The target was a cysteine dioxygenase from Flavobacteriales. Its site was a largely hydrophobic face of β-strands, bordered by a short N-terminal helix and loops bearing charged residues.

Target sequence: MSDKKDYSRILKNFDIDKLDFSEVENWLPNSYTRNCFYRDQYFELILICWDEDQQTEIHDHDGEDCWVYILEGEMEEDFYKLDNVGKLKLCSTNIIKHNQLTRADKFSEFHRLRNNSGKRALSLHLYAKPIEQSLTYDETLGVLTKKKLRYDTYKPLNTLAKIN

The starting design was a three-helix minibinder of 77 residues: EKEEELLEEMMELYEEFDEDDDEDVMKFLREIAKILGELLEEVKENEDEEMDEDLFEAILLNAFLYRKVMKELEKKQ

This is the structural model for those sequences.
């Protein structure tokens, strides 16, 4: 009896702040994590877990739109454009606060997300179509290279993402 | 408008489906995901339009219900 489905309770009490993402939360000391919450042929939802001071490389989104929603904490977002000699130049910086939804390519196709808040952050990333790779800037070599995107939580032995 | 209609259809889901018929719920959720994807393409094509919070909420609700139903199906195995 206590195992009854609770679809009606979910629908009646829906509130993003009360959603439980713990099944896909993953914390690594040396890197942020990309955790697939939902994926089909129409869209993809990814949870990213950011410990203090974690950030992405400067990258694009393979020509697809991405929206970022901050579930916990806040994130800084830097936008970059290529100049006429092929070097990335910072063109704007934005803060995405708790419960804000923003379009990741709003100002430029290249950006970086940084957690400089001094505490952990959680963000949801909605891709209008799943992406498999991105152009990523290697700051040591000074070039853009294609990087294959991987999930930190996508082939578990539990109910998450069992389907190829 | 379309987002409100989809949320209303989701509310009707729990009133019409027997809690033991998870396969029918799953089929319905897949149909909704297709419609949500079409709406998302419309937002993508309009560069000046911000995403409606109702659309984002519908997408999250669809994904959460999908995962919930998958867990119920796995319990029956």
């Amino acid at each position: 009896m206590s195992d009854k489905k609770d679809y009606s309770r979910i629908l009646k009490n829906f509130d993003i702040d009360k959603l439980d993402f713990s099944e896909v939360e993953n914390w690594l000391p040396n890197s942020y994590t990309r955790n697939c919450f939902y994926r089909d042929q129409y869209f993809e939802l990814i949870l990213i877990c950011w410990d203090e001071d974690q950030q992405t490389e400067i990258h694009d989104h393979d020509g697809e739109d991405c929206w970022v929603y901050i579930l916990e904490g806040e994130m800084e977002e830097d936008f970059y454009k290529l100049d006429n000699v092929g070097k990335l130049k910072l063109c704007s910086t934005n803060i995405i606060k708790h419960n804000q939804l923003t379009r990741a390519d709003k100002f430029s196709e290249f950006h970086r997300l940084r957690n400089n808040s001094g505490k952990r952050a959680l963000s949801l990333h909605l891709y209008a179509k799943p992406i498999e790779q991105s152009l990523t800037y290697d700051e040591t070599l000074g070039v853009l290279t294609k990087k294959k995107l991987r999930y930190d939580t996508y082939k578990p032995l539990n109910t998450l993402a069992k389907i190829n | 408008e379309k987002e409100e209609e989809l949320l209303e259809e989701m509310m009707e889901l729990y009133e019409e489906f027997d809690e033991d018929d998870d396969e029918d719920v799953m089929k319905f959720l897949r149909e909704i995901a297709k419609i949500l994807g079409e709406l998302l393409e419309e937002v993508k094509e309009n560069e000046d339009e911000e995403m409606d919070e109702d659309l984002f909420e519908a997408i999250l609700l669809n994904a959460f219900l999908y995962r919930k139903v998958m867990k119920e199906l796995e319990k029956k195995q």

Everything said here about structures and binding was computed, and none of it was measured. Binder helix 3 lay across the target's F37, L45, L124 and L126, helix 2 reached its Y42, F43 and W67, and helix 1 and the following loop met its K5, Y7 and L11. Each variant was made from, and compared with, the best design so far, called the parent.

The first variant was K27E/R30K/L36I/D52Q. Binder L36 had grazed target F43, while the other three residues had no stable partner. Predicted binding was improved, and this became the parent. I36 rested against F43 and Q52 hydrogen-bonded to target W67, although binder M51 lost its hold on that ring. Either new contact may explain the gain, but neither was tested alone.

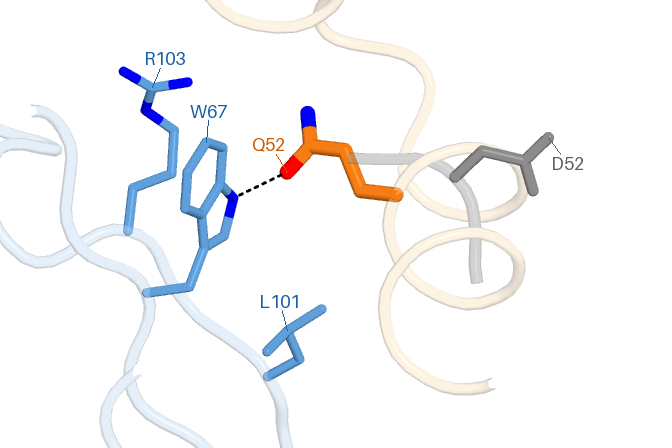
D52Q, with the old side chain in gray, the new one in orange, and target W67, L101 and R103 in blue. These views use one predicted model apiece and draw its polar contacts as dashes; the discussion ignores those that don't recur across predictions.

In M11I/A63S/F64A, binder M11 had lacked a stable contact, A63 had touched target F37 and Y38, and F64 had covered target L19, D20, F21 and F37. The variant ranked far lower. The binder shifted, with S63 keeping only Y38 and A64 only L19 and F37. Removing a large ring from a hydrophobic patch was a plausible cause.

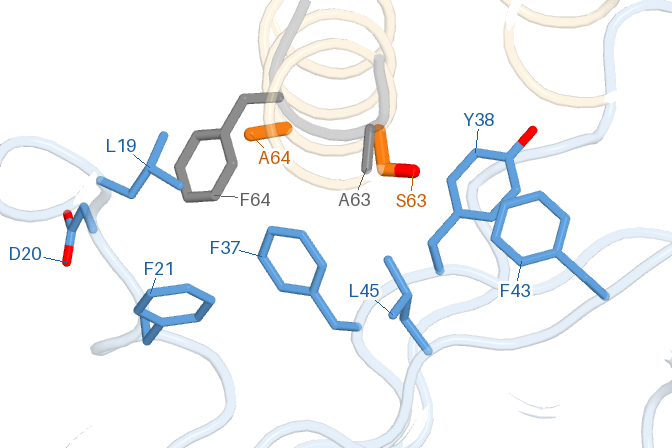
F64A and A63S beside target L19, F21, F37 and Y38.

Y14H/E19R/L61F/F64G changed binder F64 again, along with Y14 on target L11, E19 near target Y7, and L61 on target L11 and F14. It was strongly disfavored by the calculation, which could not place the binder reliably. Glycine removes side-chain packing and destabilizes helices, making F64G a suspect, though no contacts were available to check this.

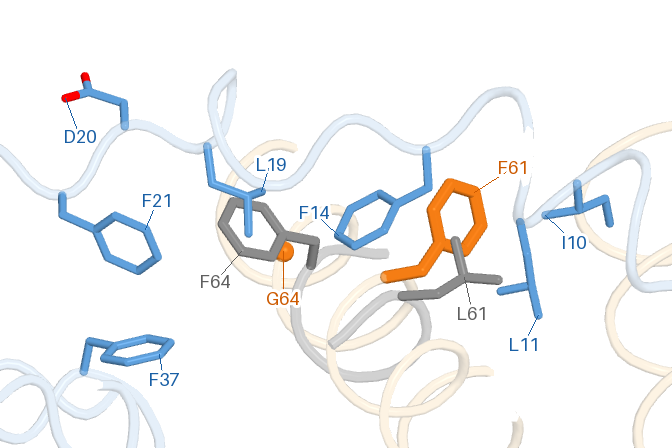
F64G and L61F with target L11, F14, L19 and F37.

K34E/Q52M/A63S replaced the binder residues lying on target Y42, hydrogen-bonding to W67, and touching F37 and Y38, respectively. It was predicted to be advantageous and became the new parent. E34 and S63 kept the same partners, while M52 lay against W67. Binder E49 also reached W67 and formed a salt bridge with target R103. Methionine's flexible, nonpolar chain may suit the broad indole ring, though the credit could not be divided. Serine at position 63 was evidently acceptable in this company.

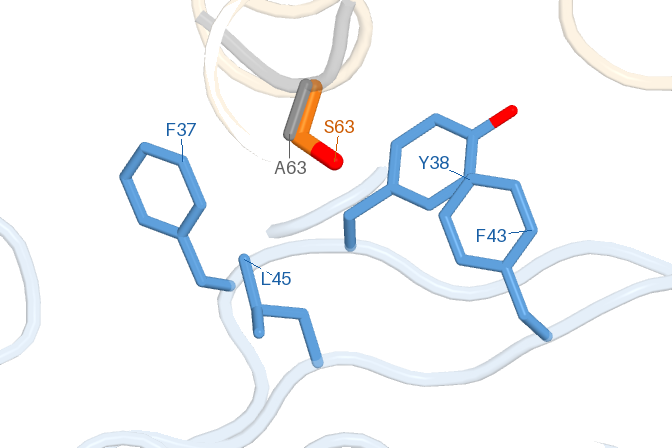
A63S near target F37, Y38, F43 and L45.

Before G37S/L40V/R67Q, binder G37 had skimmed target Y42 and L40 had touched target F43 and A128. Binder R67 had paired with target E23 while lying on F37 and hydrogen-bonding to its backbone. Predicted binding was greatly reduced. Q67 kept the F37 contacts but lost the salt bridge, and V40 only brushed the target. The missing charge and shorter reach probably both mattered.

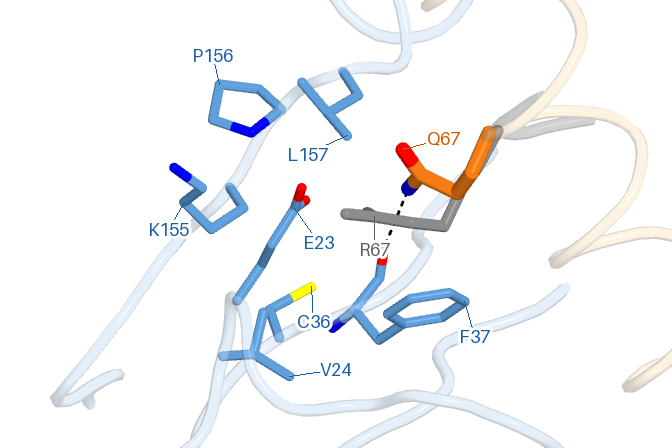
R67Q with target E23, V24, C36 and F37.

A33Q/L60V/F64A altered binder A33, at the edge of target Y38, D40, Y42 and F43; L60, nestled among target F14, I16, L19, L45 and L124; and F64, on target L19. The variant ranked lower. In a shifted pose, Q33 hydrogen-bonded to Y38, but V60 retained only I16. Valine was probably too short to fill the hydrophobic pocket.

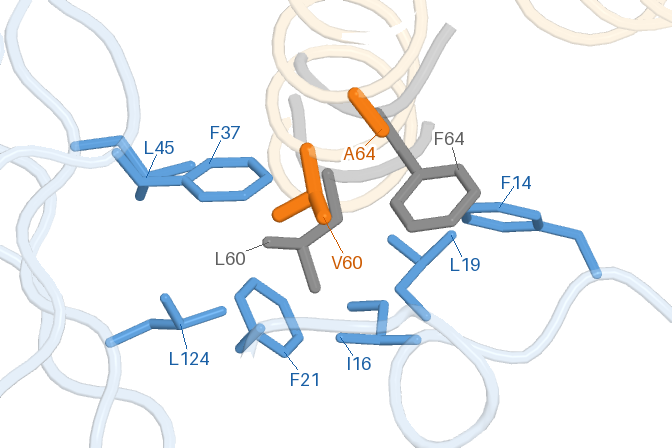
L60V and F64A among target F14, I16, L19, F37, L45 and L124.

Next came F17S/D22Q/N62R. Binder F17 had covered target Y7, S8 and L11, D22 had made a salt bridge to target K5 and a hydrogen bond to Y7, and N62 had grazed target Y38 and F43. The changes were predicted to be damaging. The binder moved, and R62 hydrogen-bonded to Y38, but S17 and Q22 held no partner. A weaker grip on the target's N-terminal segment likely outweighed the new bond.

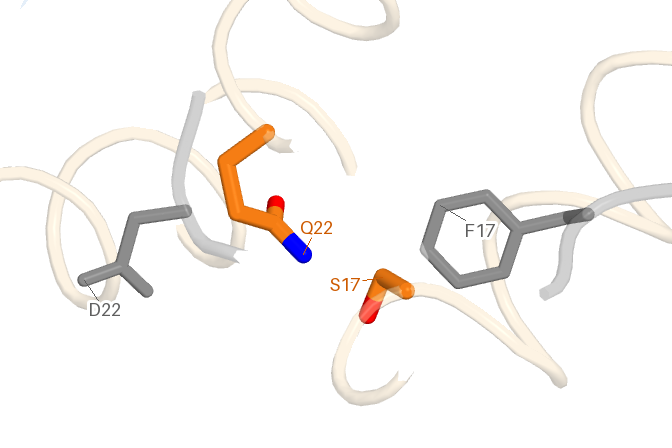
F17S and D22Q, with the parent superimposed on the variant's pose.

E34G/F56Y/L61I involved binder E34 on target Y42, L61 on target L11 and F14, and F56 amid target I16, Y69, L101, L124 and L126. It ranked far lower, and no trustworthy complex emerged. Burying a tyrosine hydroxyl may have been costly, and glycine and β-branched isoleucine could also have weakened the helices.

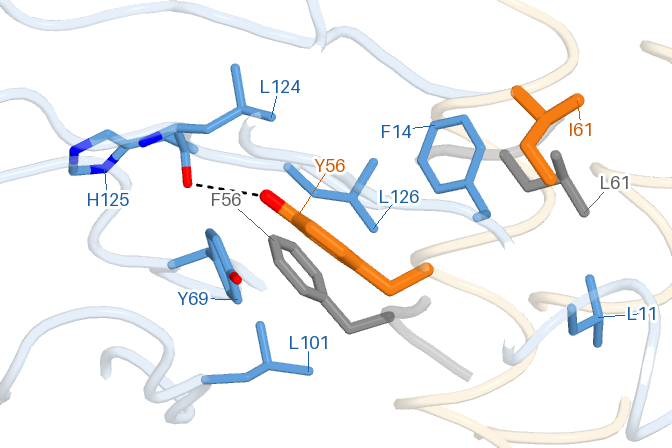
F56Y and L61I with target L11, F14, Y69, L101, L124 and L126.

G37A/L40M/L65E/R67Y revisited binder G37 near target Y42, L40 on target F43 and A128, and R67 on target E23 and F37, and added L65, which had touched target I10. The calculation strongly disfavored it. The pose changed, M40 moved to target L126, and E65 made no lasting contact. Y67 hydrogen-bonded to E23 but could not pair with its charge. That loss, and an acid replacing a nonpolar contact, were likely liabilities.

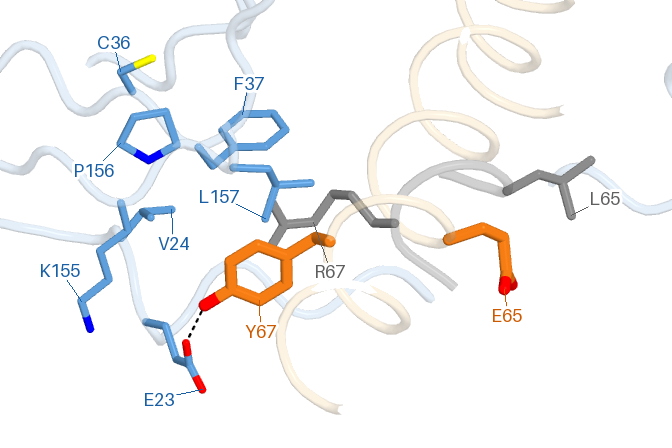
R67Y and L65E, shown with target E23, F37 and L157.

In K44R/E57T/Y66Q/K76R, binder K44 had hydrogen-bonded to the backbone of target G63 and touched D65. Binder E57 had brushed target F14, Y66 had lain on target Y38 and L157, and K76 had sat near the like charge of target K5. Predicted binding was sharply reduced. R44 gained a salt bridge to D65 and Q66 a hydrogen bond to Y38, but the binder shifted, and its Y14 and F17 lost contacts with the target's N-terminal helix. The local contacts did not readily explain so large a drop.

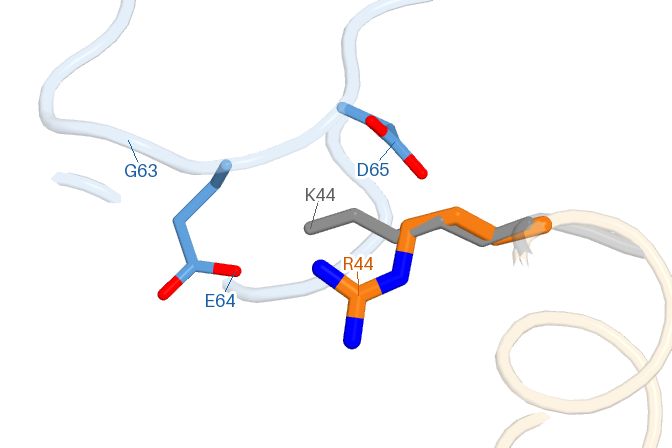
K44R beside target G63, E64 and D65, with the parent superimposed on the variant's pose.

D22P/A33H/M52Q/E72A changed binder D22, bonded to target K5 and Y7; E72, loosely touching the same pair; A33, near target Y38; and M52, on target W67. It was predicted to be highly damaging. In the altered pose, Q52 hydrogen-bonded to W67, H33 made only glancing contacts, and P22 and A72 had no steady ones. Losing the aspartate's polar anchor may have contributed.

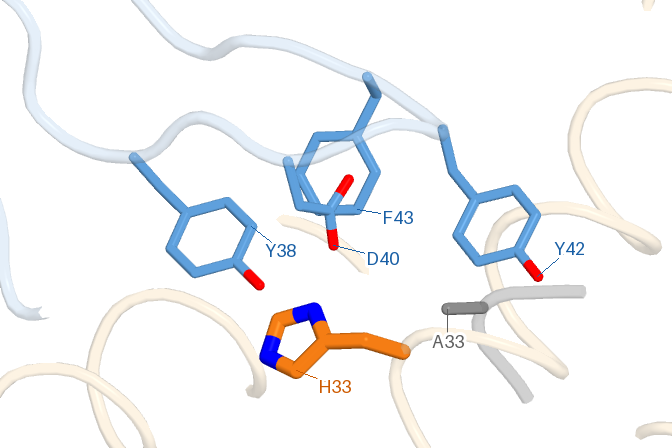
A33H near target Y38, D40, Y42 and F43.

For E34Y/S63W/V69Y, the old binder residues had touched target Y42, the F37 and Y38 pair, and Y7, respectively. The variant ranked lower. W63 reached further, to target L19 and F21, and hydrogen-bonded to the backbone of F37. However, the binder moved, and its positions 17, 22 and 69 all lost contacts with Y7. The bulky indole may have gained local packing at the expense of the overall fit.

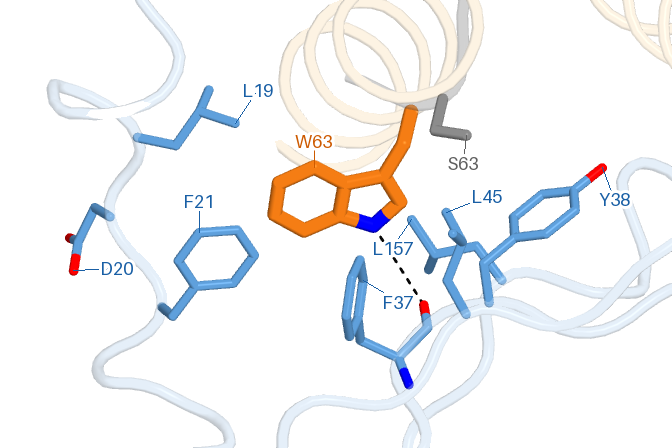
S63W among target L19, F21, F37 and Y38.

I59D/S63F/M70E replaced binder I59 on target F43 and L126, S63 on target F37 and Y38, and M70 on target L157. It was heavily disfavored, and the binder's placement was uncertain. An aspartate facing nonpolar side chains was a likely problem, since its charge would shed water without finding a partner.

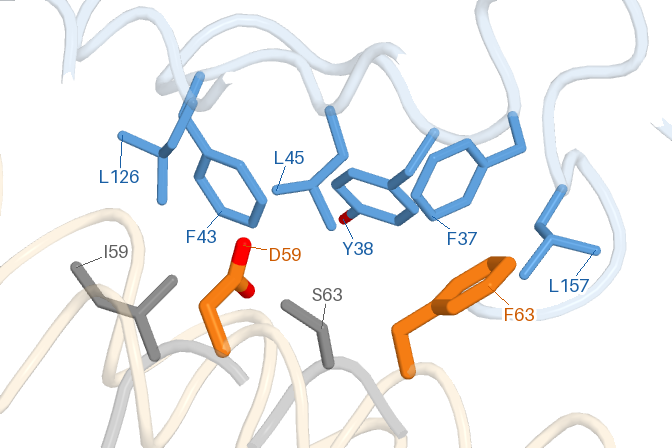
S63F and I59D with target F37, Y38, F43, L45 and L126.

In D22S/E53D/F56I, binder D22 had held target K5 and Y7, E53 had grazed target L101, and F56 had spanned target I16, Y69, L101, L124 and L126. Predicted binding was reduced. The binder settled differently, S22 had no stable partner, and I56 kept only L101. Isoleucine apparently could not match the ring's reach, though the lost salt bridge may also have counted.

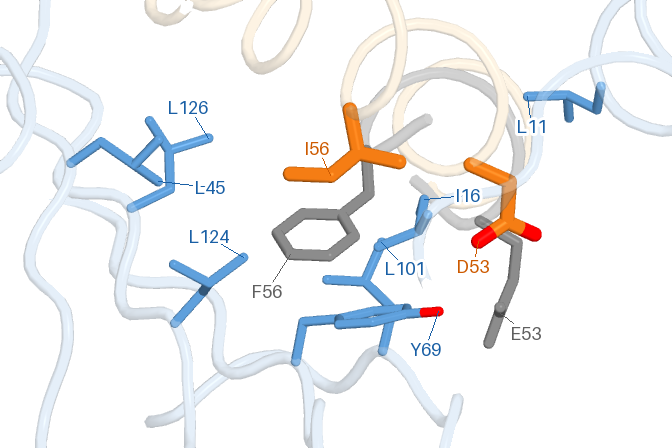
F56I and E53D with target I16, Y69, L101, L124 and L126.

E19Q/A33L/I59W/Y66F changed binder E19, just touching target Y7 and S8; A33, skirting target Y38 and F43; I59, on target F43 and L126; and Y66, on target Y38 and L157. It ranked far lower and gave no dependable pose. Enlarging two residues beside F43 may have crowded the interface.

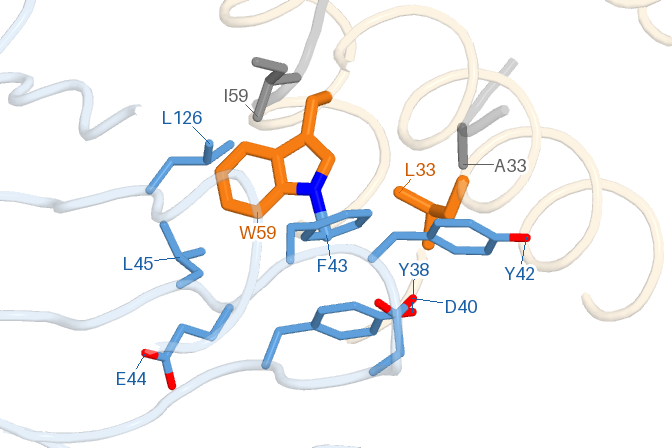
I59W and A33L beside target Y38, Y42, F43, L45 and L126.

The best design overall carried K27E/R30K/L36I/D52Q followed by K34E/Q52M/A63S, a net change of K27E/R30K/K34E/L36I/D52M/A63S. It ranked higher than the start, and its interface was predicted with confidence.

Final sequence: EKEEELLEEMMELYEEFDEDDDEDVMEFLKEIAEIIGELLEEVKENEDEEMMEDLFEAILLNSFLYRKVMKELEKKQ

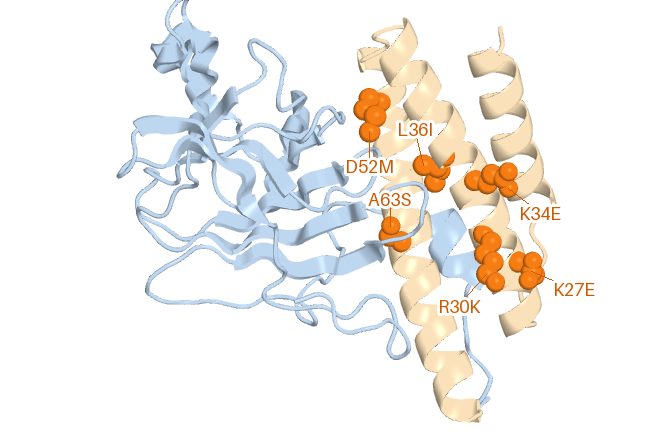
The final complex, with the target in pale blue, the binder in pale orange, and side chains that differ from the start as orange spheres.

Because changes always came in groups, the preferences at single positions remain inferences. The predictions favored a nonpolar core on binder helix 3, with F56 spanning target I16, Y69, L101, L124 and L126, I59 against target F43 and L126, and L60 in the pocket around target L19 and L45. Binder L61, F64, L65 and Y66 extended that surface, while position 63 stayed small. On the flanks, they favored binder I36 and L40 against target F43, M52 on target W67, and an aromatic F17 on target Y7 and L11. At the rim they favored complementary charges, notably binder D22 with target K5 and binder R67 with target E23.

The predictions disfavored variants that shortened the core side chains, put charge or a hydroxyl at positions 56 or 59, added large rings at 59 or 63, introduced glycine into helices, or removed either of those salt bridges. New hydrogen bonds to target Y38 rescued none of the variants that made them. Shifted poses repeatedly gave up contacts with target Y7 or L11, so the predictions favored a binder that held the N-terminal helix and the strand face together.